A tryptophan on a loop of the target, a polyhydroxyalkanoic acid system protein, is the most distinctive residue of the site examined here. Around it lie helical segments bearing aromatic, aliphatic and charged side chains. The binder is a nanobody (VHH). All structures and binding effects come from computation, and none is measured.

Target sequence: MAQLNMSIEHGQAWDVARANFESVIEKAREDYARWIHAVRWSEDRTSAALSGPSYEVVLDLDPTHVHARGRVPLAIKLLEPSVRRFIERTVKAQREGGA

Starting nanobody: DVQLVESGGGLVQPGGSLRLSCAASGFTFSIYIMSWFRQAPGKEREFIGAIYTSDGDTYYAVSEKGRFTISRDNSKNTLYLQMNSLRPEDTAVYYCAAQRLRLVLPFESAYDYWGQGTLVTVSS

Predicted complex (target, then binder):
């Protein structure tokens, strides 16, 4: 098992960041259903626990950053650069197309 | 019908270069992630790298730094792999693959479409 720990600045106003966070995670649940078996939301929907085969990762949104933390198999830890690139590209697209 | 057809494989001497092509049809090429994998004899398929066809941004496996370059031509629906400084251990069947998703996943089960492969042999 390895420790996943990422933080990526989102650069969005809070209300926009919250809406995008929820929308992106729900879309990911649909698109990656083979690997994301459950999503558990916090009451205020600013945190989501994603789980699947042998992993659990918690995504946290705060006013400035999106955080990803969890203990994961080494194979999933090796995805960290790809996940970082995905989040960075998603945030960039939303800034250019969002409010 | 989706088709991915690799070409450009063959015999090349160590230190040589080779450019592979992957012609794609049957899907909207410009919105997919296109990737190259290879499979050496007796080994699992290995991820080489990917390209976001929409803007040409690339992502490479850590082990492939500096020798291989992925590119695409959206007007021809074609993915390319430029391989330089080839070594005998680069001998493998090379595959292109297409992924609908926006997250690059470096494993086989993430890819919806696969080509049949093109053999590259690096030998004196």
């Amino acid at each position: 098992m390895a420790q996943l720990n990422m933080s990526i600045e989102h650069g969005q106003a809070w209300d926009v960041a919250r809406a995008n966070f929820e929308s992106v995670i729900e879309k990911a649940r649909e698109d990656y259903a083979r690997w994301i078996h459950a999503v558990r939301w916090s009451e205020d929907r600013t945190s989501a626990a994603l789980s699947g085969p042998s992993y659990e990762v918690v995504l946290d949104l705060d006013p400035t950053h999106v955080h990803a933390r969890g203990r994961v198999p080494l194979a999933i830890k090796l995805l960290e650069p790809s996940v970082r690139r995905f989040i960075e590209r998603t945030v960039k697209a939303q800034r250019e197309g969002g409010a | 019908d989706v088709q991915l057809v690799e070409s450009g494989g063959g015999l090349v001497q160590p230190g040589g270069s080779l450019r592979l092509s992957c012609a794609a049809s049957g899907f909207t090429f410009s919105i997919y992630i296109m990737s190259w994998f290879r499979q050496a004899p007796g080994k699992e398929r290995e991820f080489i790298g990917a390209i976001y066809t929409s803007d040409g941004d690339t992502y490479y496996a850590v082990s492939e730094k500096g020798r291989f370059t992925i590119s695409r031509d959206n007007s021809k629906n074609t993915l390319y792999l430029q391989m330089n400084s080839l070594r005998p251990e680069d001998t493998a069947v090379y595959y292109c693959a297409a992924q609908r998703l926006r997250l690059v996943l470096p494993f086989e089960s993430a890819y919806d479409y696969w080509g049949q492969g093109t053999l590259v042999t690096v030998s004196s």

Residues are numbered sequentially along each chain, without an antibody numbering scheme. Each round applies one or more swaps to the parent, meaning the best design at that point.

## Round 1: Y52F+D57Y

Y52F+D57Y removes a hydroxyl and a negative charge from CDR2. The starting design has no reliable placement on the target, so its contacts cannot be assigned. Predicted binding strength for the variant is lower than for the parent. Its placement is also uncertain, leaving the loss unexplained.

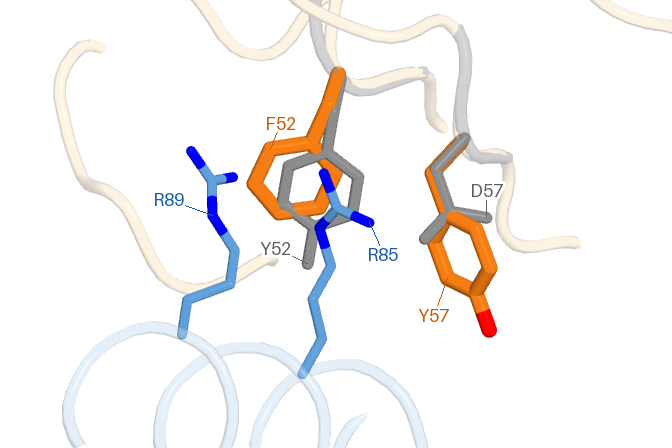
D57Y and Y52F near target R85 and R89, with the old binder laid onto the new pose; old side chains are gray, new ones orange and target residues blue. Dashes in these pictures mark polar contacts in a single prediction; the description keeps to bonds found in a majority of the models.

## Round 2: L103Y

L103Y exchanges a CDR3 leucine, whose partners are unknown, for a larger aromatic residue. Predicted affinity falls. The model again fails to settle on a binding mode, so no contact accounts for the result.

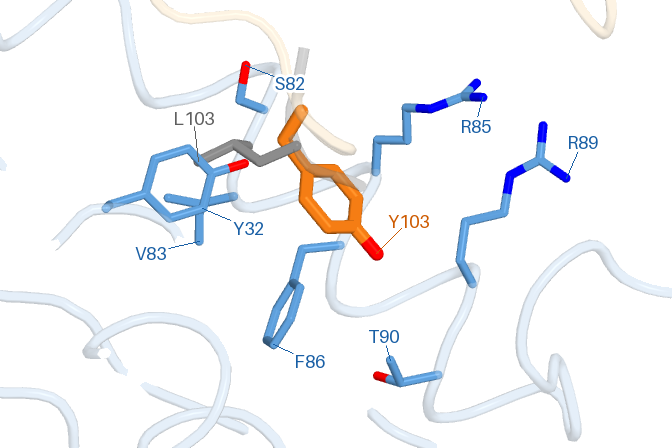
L103Y among target residues including Y32, S82, V83 and F86.

## Round 3: P106Y+A110F

P106Y+A110F puts aromatic rings in place of two compact CDR3 residues with no assigned contacts. The pair seems to hurt modelled binding. Added bulk or the loss of proline's rigidity may disturb the loop, but the structure is too uncertain to tell.

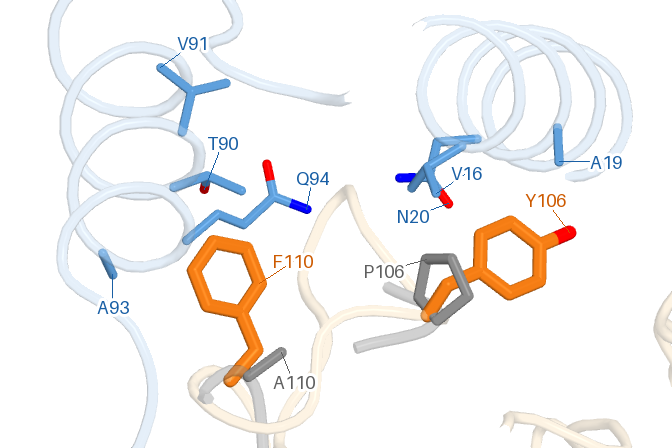
A110F and P106Y near target V16, N20, T90 and Q94, with the old binder laid onto the new pose.

## Round 4: Y59V

Y59V shortens a CDR2 tyrosine whose contacts are undefined. The computed complex appears about as stable as the parent, and the swap is not kept. This variant does have a credible pose, with V59 against target P81, S82 and R85, so a better-defined structure need not imply stronger predicted binding.

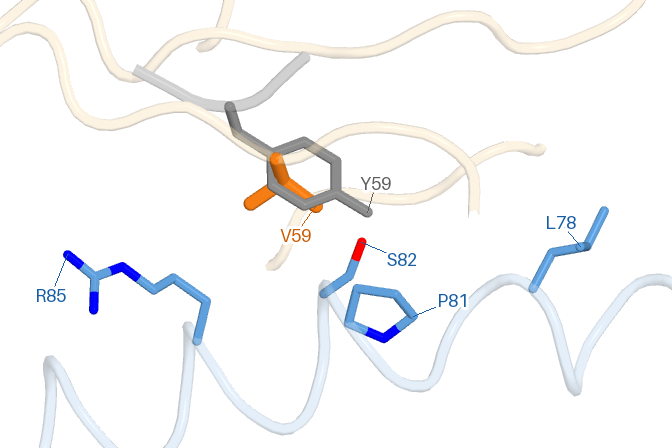
Y59V beside target L78, P81, S82 and R85.

## Round 5: R102F+A110V

R102F+A110V makes CDR3 more hydrophobic at two positions without established partners. Computed binding seems weaker than for the parent. No dependable interface emerges, and the effects of the two swaps cannot be separated.

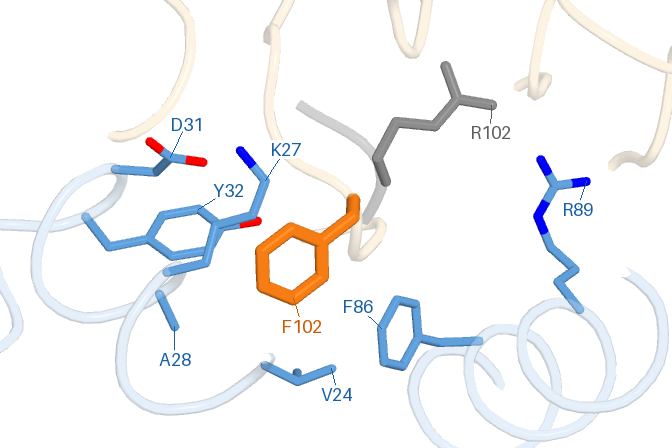
R102F near target residues including D31, Y32, F86 and R89.

## Round 6: Y52L+D55G

Through Y52L+D55G, CDR2 gives up an aromatic ring and a carboxylate, neither with known contacts. Expected affinity falls. Glycine may loosen the loop, although the unresolved binding mode offers no evidence for this.

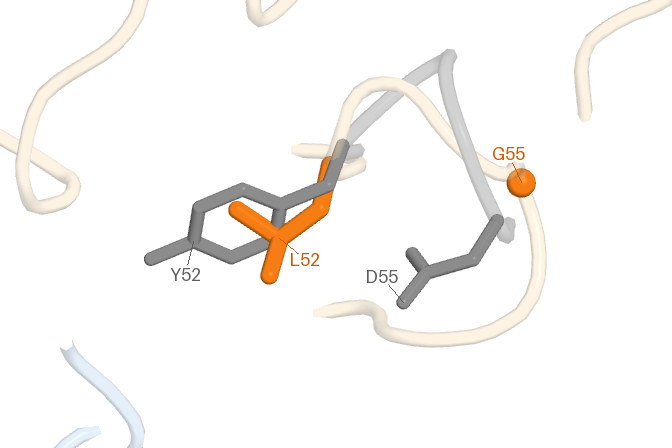
Y52L and D55G, with the old binder laid onto the new pose and no target residue close enough to draw.

## Round 7: D112Q

D112Q replaces a CDR3 aspartate of undetermined role with a neutral amide. The swap seems to matter little for predicted binding. The placement stays uncertain, and the starting design remains the parent.

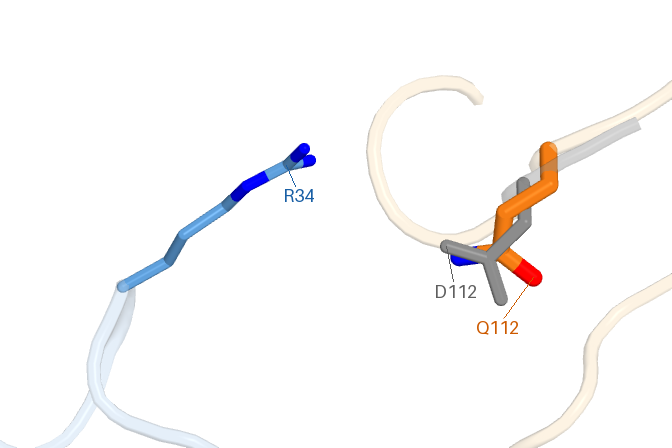
D112Q near target R34.

## Round 8: Y52F+S109E

Y52F+S109E removes the tyrosine hydroxyl in CDR2 and adds an acid to CDR3, where neither old residue has assignable contacts. Carrying both swaps, the modelled complex appears more stable, and the variant becomes the parent.

The nanobody now takes a defined position, with F52 against target R89 and E109 joined to target R34 by a backbone hydrogen bond. Extra negative charge plausibly suits this arginine-bearing surface. Neither swap is tested alone, however, so the gain belongs to the pair.

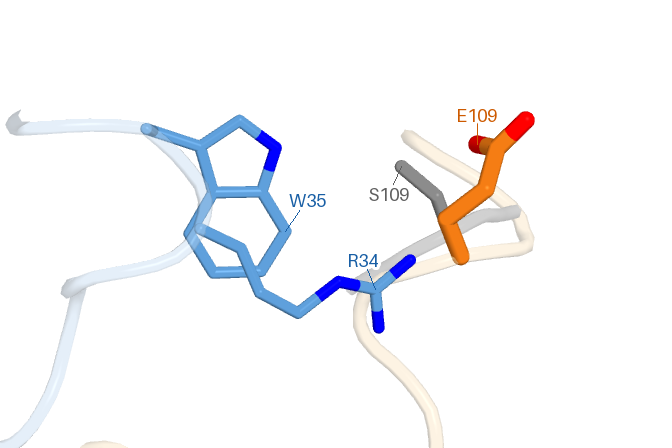
S109E beside target R34 and W35.

## Round 9: R102E

R102E reverses the charge of a CDR3 residue that rests on target F86 and makes a backbone hydrogen bond with target Y32. Predicted binding strength is far higher than for the parent, and the swap is carried forward.

E102 keeps both contacts, while the interface changes elsewhere. Binder D55 gains a salt bridge with target R85, binder Y59 meets the same arginine, and framework F47 reaches target L79. Binder F52 and D57 lose their contacts with target R89, and binder T58 loses its backbone hydrogen bond with R85. A likely explanation is that glutamate relieves repulsion from the target's arginines and lets the nanobody settle differently.

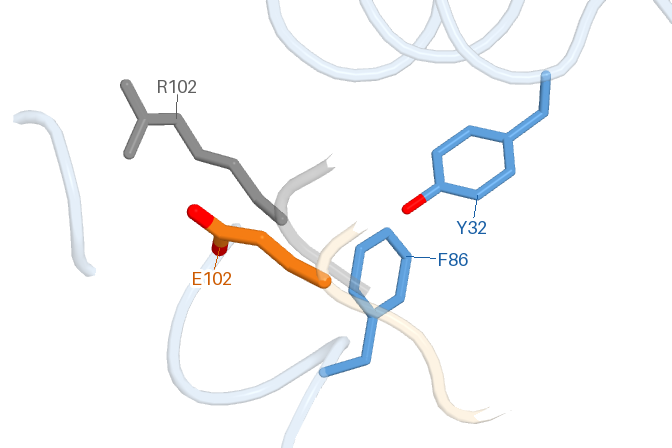
R102E beside target Y32 and F86.

## Round 10: L105W

L105W enlarges a CDR3 leucine that lies against target W35. Modelled affinity falls sharply. The new tryptophan touches target W35, Y55 and I76, but binder L103 no longer packs against target Y32. The indole probably gains its extra neighbors by displacing another part of the loop.

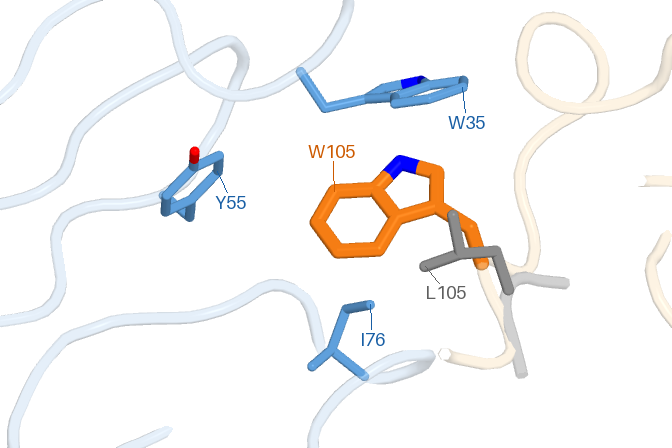
L105W among target W35, Y55 and I76.

## Round 11: D57Y+E102P

D57Y+E102P removes two binder acids. D57 forms a salt bridge with target R85, while E102 contacts target F86 and shares a backbone hydrogen bond with target Y32. The pair seems to hurt predicted binding severely, and the pose becomes unreliable. Lost charge complementarity, a loop constrained by proline, or both could be responsible.

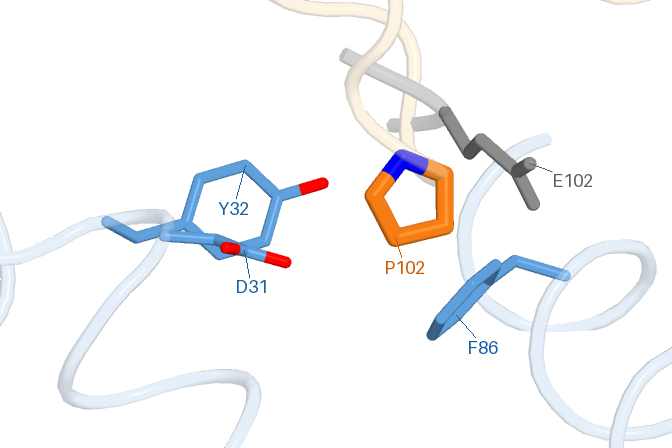
E102P near target D31, Y32 and F86.

## Round 12: Y59Q

Y59Q replaces the CDR2 ring that lies across target P81, S82 and R85. With this swap, the computed complex appears far less stable than the parent.

Q59 still touches P81 and S82 and hydrogen-bonds to the S82 backbone, and binder L103 and V104 also gain contacts with that serine. Packing against R85 disappears, however. In this parent, the added polar contacts are apparently poor compensation for a broad ring beside the arginine.

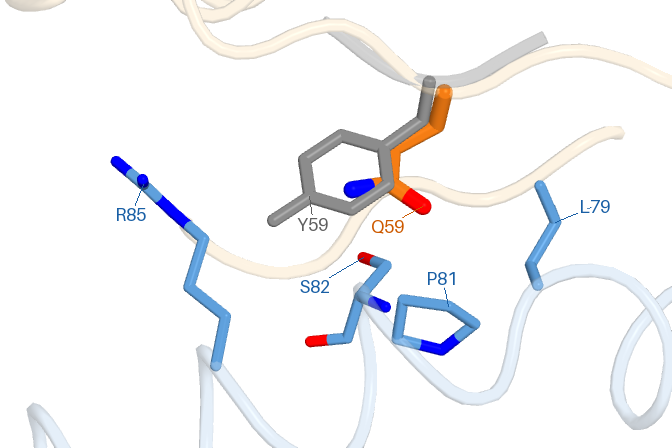
Y59Q beside target L79, P81, S82 and R85.

## Round 13: D55Q+F107A

D55Q+F107A neutralizes a CDR2 salt bridge partner of target R85 and removes a CDR3 ring resting on target I76. Expected binding strength is much lower than for the parent.

Q55 holds R85 by a hydrogen bond alone, A107 only grazes target W35, and binder P106 leaves target A75. Weaker electrostatics and lost hydrophobic coverage are both plausible causes.

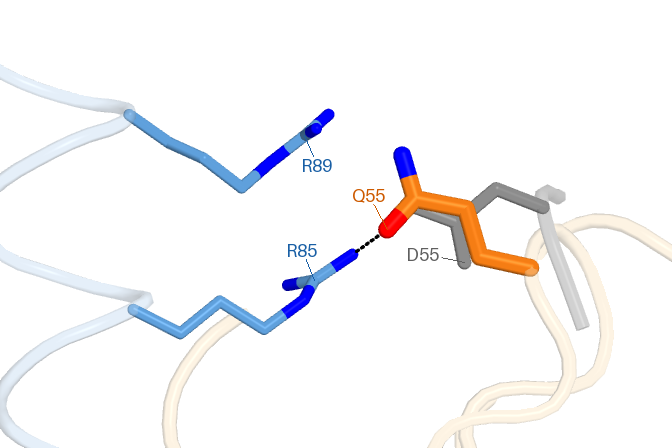
D55Q near target R85 and R89.

## Round 14: D55Q+L105I

D55Q+L105I again removes the charge facing target R85, and also moves the branch point of the side chain touching target W35. Predicted affinity drops steeply, and no trustworthy pose remains to explain why. The recurrence of D55Q casts suspicion on the lost salt bridge, but the isoleucine may also contribute.

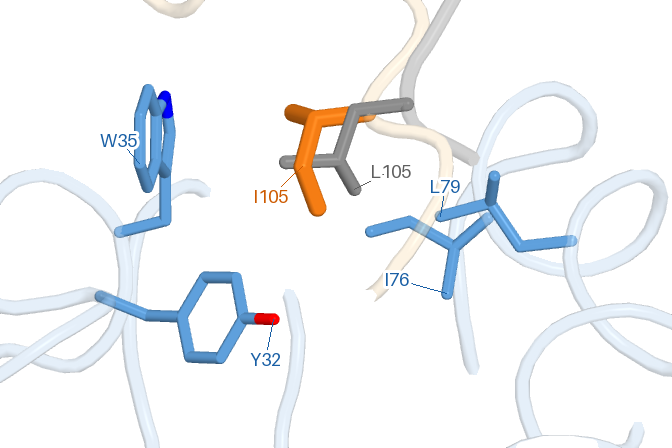
L105I among target Y32, W35, I76 and L79.

## Round 15: F52D+L101Y

F52D+L101Y alters the CDR2 phenylalanine against target R85 and the CDR3 leucine against target Y32 and W35. Together the swaps seem to do great harm to modelled binding.

The contacts do not readily explain this. D52 forms a salt bridge with R85, Y101 retains both aromatic partners, and binder V104 and F107 gain contacts with target S82 and W35, respectively. The cost may lie in desolvating the aspartate or accommodating the tyrosine.

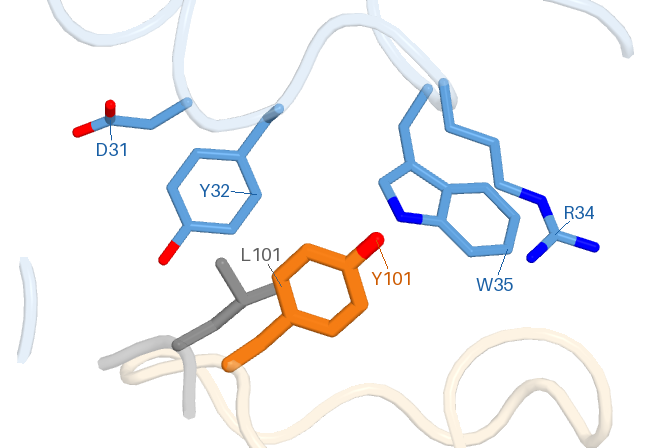
L101Y beside target D31, Y32, R34 and W35.

## Round 16: L103F

L103F changes a CDR3 leucine nestled among target Y32, V83 and F86, with a backbone hydrogen bond to Y32. The predicted complex appears much less stable than the parent.

F103 touches target S82, V83 and F86 but loses both interactions with Y32. Binder E102 now packs against Y32, and binder V104 gains a backbone hydrogen bond with S82. As tyrosine also fares poorly here in round 2, the position probably accommodates leucine better than an aromatic ring.

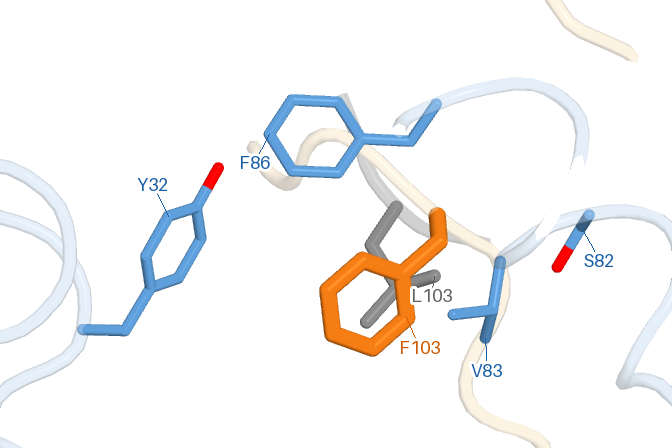
L103F among target Y32, S82, V83 and F86.

## Round 17: D55N+E102F

D55N+E102F replaces the acid paired with target R85 and the acid contacting target Y32 and F86. Computed binding strength seems far lower than for the parent. The variant cannot be placed with confidence, although the decline is consistent with a preference for negative charge at these positions.

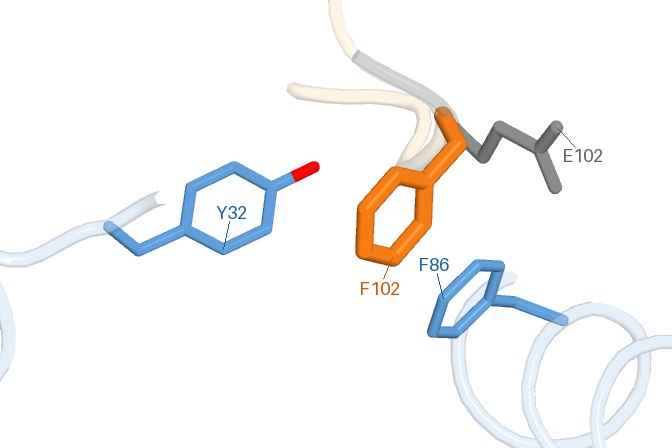
E102F near target Y32 and F86.

## Round 18: F52H+V104L

F52H+V104L makes the ring beside target R85 polar and lengthens a CDR3 valine that touches target S82. Predicted affinity rises, and both swaps pass into the parent.

H52 preserves the packing against R85 and adds a hydrogen bond to it. L104 reaches target L79 as well as S82, and binder F107 gains target P73. Each swap extends an existing contact with little change in size, which may explain the gain, though their separate contributions are unknown.

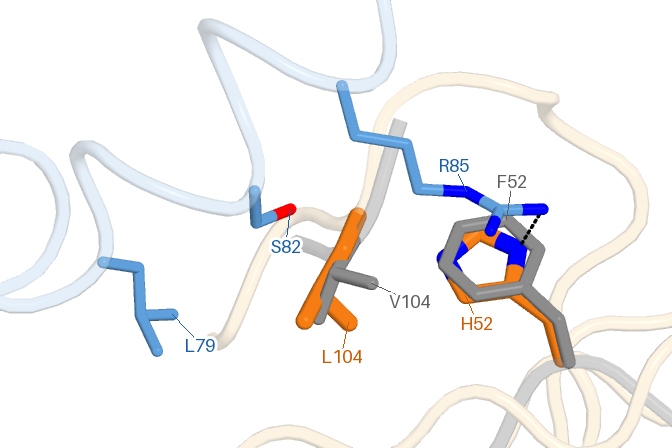
V104L and F52H beside target L79, S82 and R85.

## Round 19: H52Y+E102P

H52Y+E102P replaces the histidine that packs and hydrogen-bonds with target R85 and the glutamate resting on target F86. The combination seems to hurt predicted binding badly and is not retained.

Y52 lies against target R85 and R89 without the hydrogen bond, and P102 still touches F86, but the pose shifts. Binder D57 gains a salt bridge with R89, and binder T58 and L104 gain backbone hydrogen bonds. Meanwhile, binder D55 loses its salt bridge with R85, and framework F47 and V62 leave target L79 and L78. This partly reverses the rearrangement of round 9, suggesting a role for the glutamate without excluding an effect of the tyrosine.

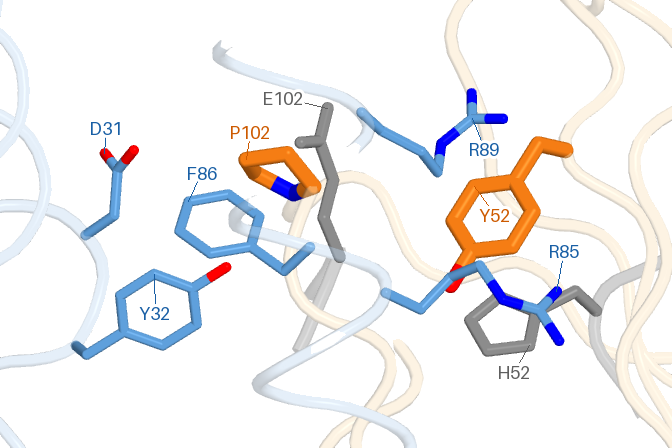
E102P and H52Y near target D31, Y32, R85, F86 and R89.

## The resulting interface

The best design overall is that of round 18. It carries Y52H+R102E+V104L+S109E relative to the start, has a confidently modelled interface, and is predicted to bind far more strongly.

Final nanobody: DVQLVESGGGLVQPGGSLRLSCAASGFTFSIYIMSWFRQAPGKEREFIGAIHTSDGDTYYAVSEKGRFTISRDNSKNTLYLQMNSLRPEDTAVYYCAAQRLELLLPFEEAYDYWGQGTLVTVSS

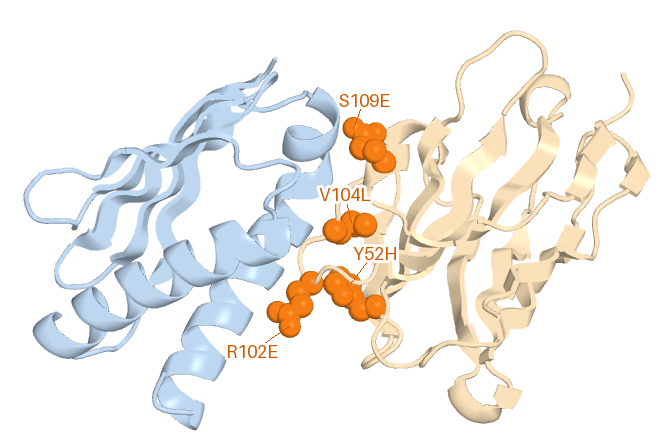
The whole final complex, with the target pale blue, the binder pale orange and side chains that differ from the start as orange spheres.

The predictions favor a hydrophobic CDR3 of closely matched size. Binder leucines 101, 103 and 105 cover target Y32, W35, V83 and F86, while L104, P106 and F107 spread over target P73, A75, I76, L79 and S82. Binder E109 and A110 meet the target loop at R34 and W35, and framework F47 and V62 add nonpolar contacts with target L79 and L78.

Around target R85, the models prefer a mixture of rings and acids from the binder: histidine at 52, tyrosine at 59, and aspartates at 55 and 57, with D55 also reaching target R89. Glutamate in place of arginine at binder position 102 gives the clearest predicted gain from a single swap.

The predictions disfavor aromatic bulk at binder positions 103 and 105, glutamine at 59, and the tested combinations that remove acids at 55, 57 or 102. Additional contacts alone are a poor guide, since the models tend to favor side chains that extend the interface while preserving its packing and charge complementarity.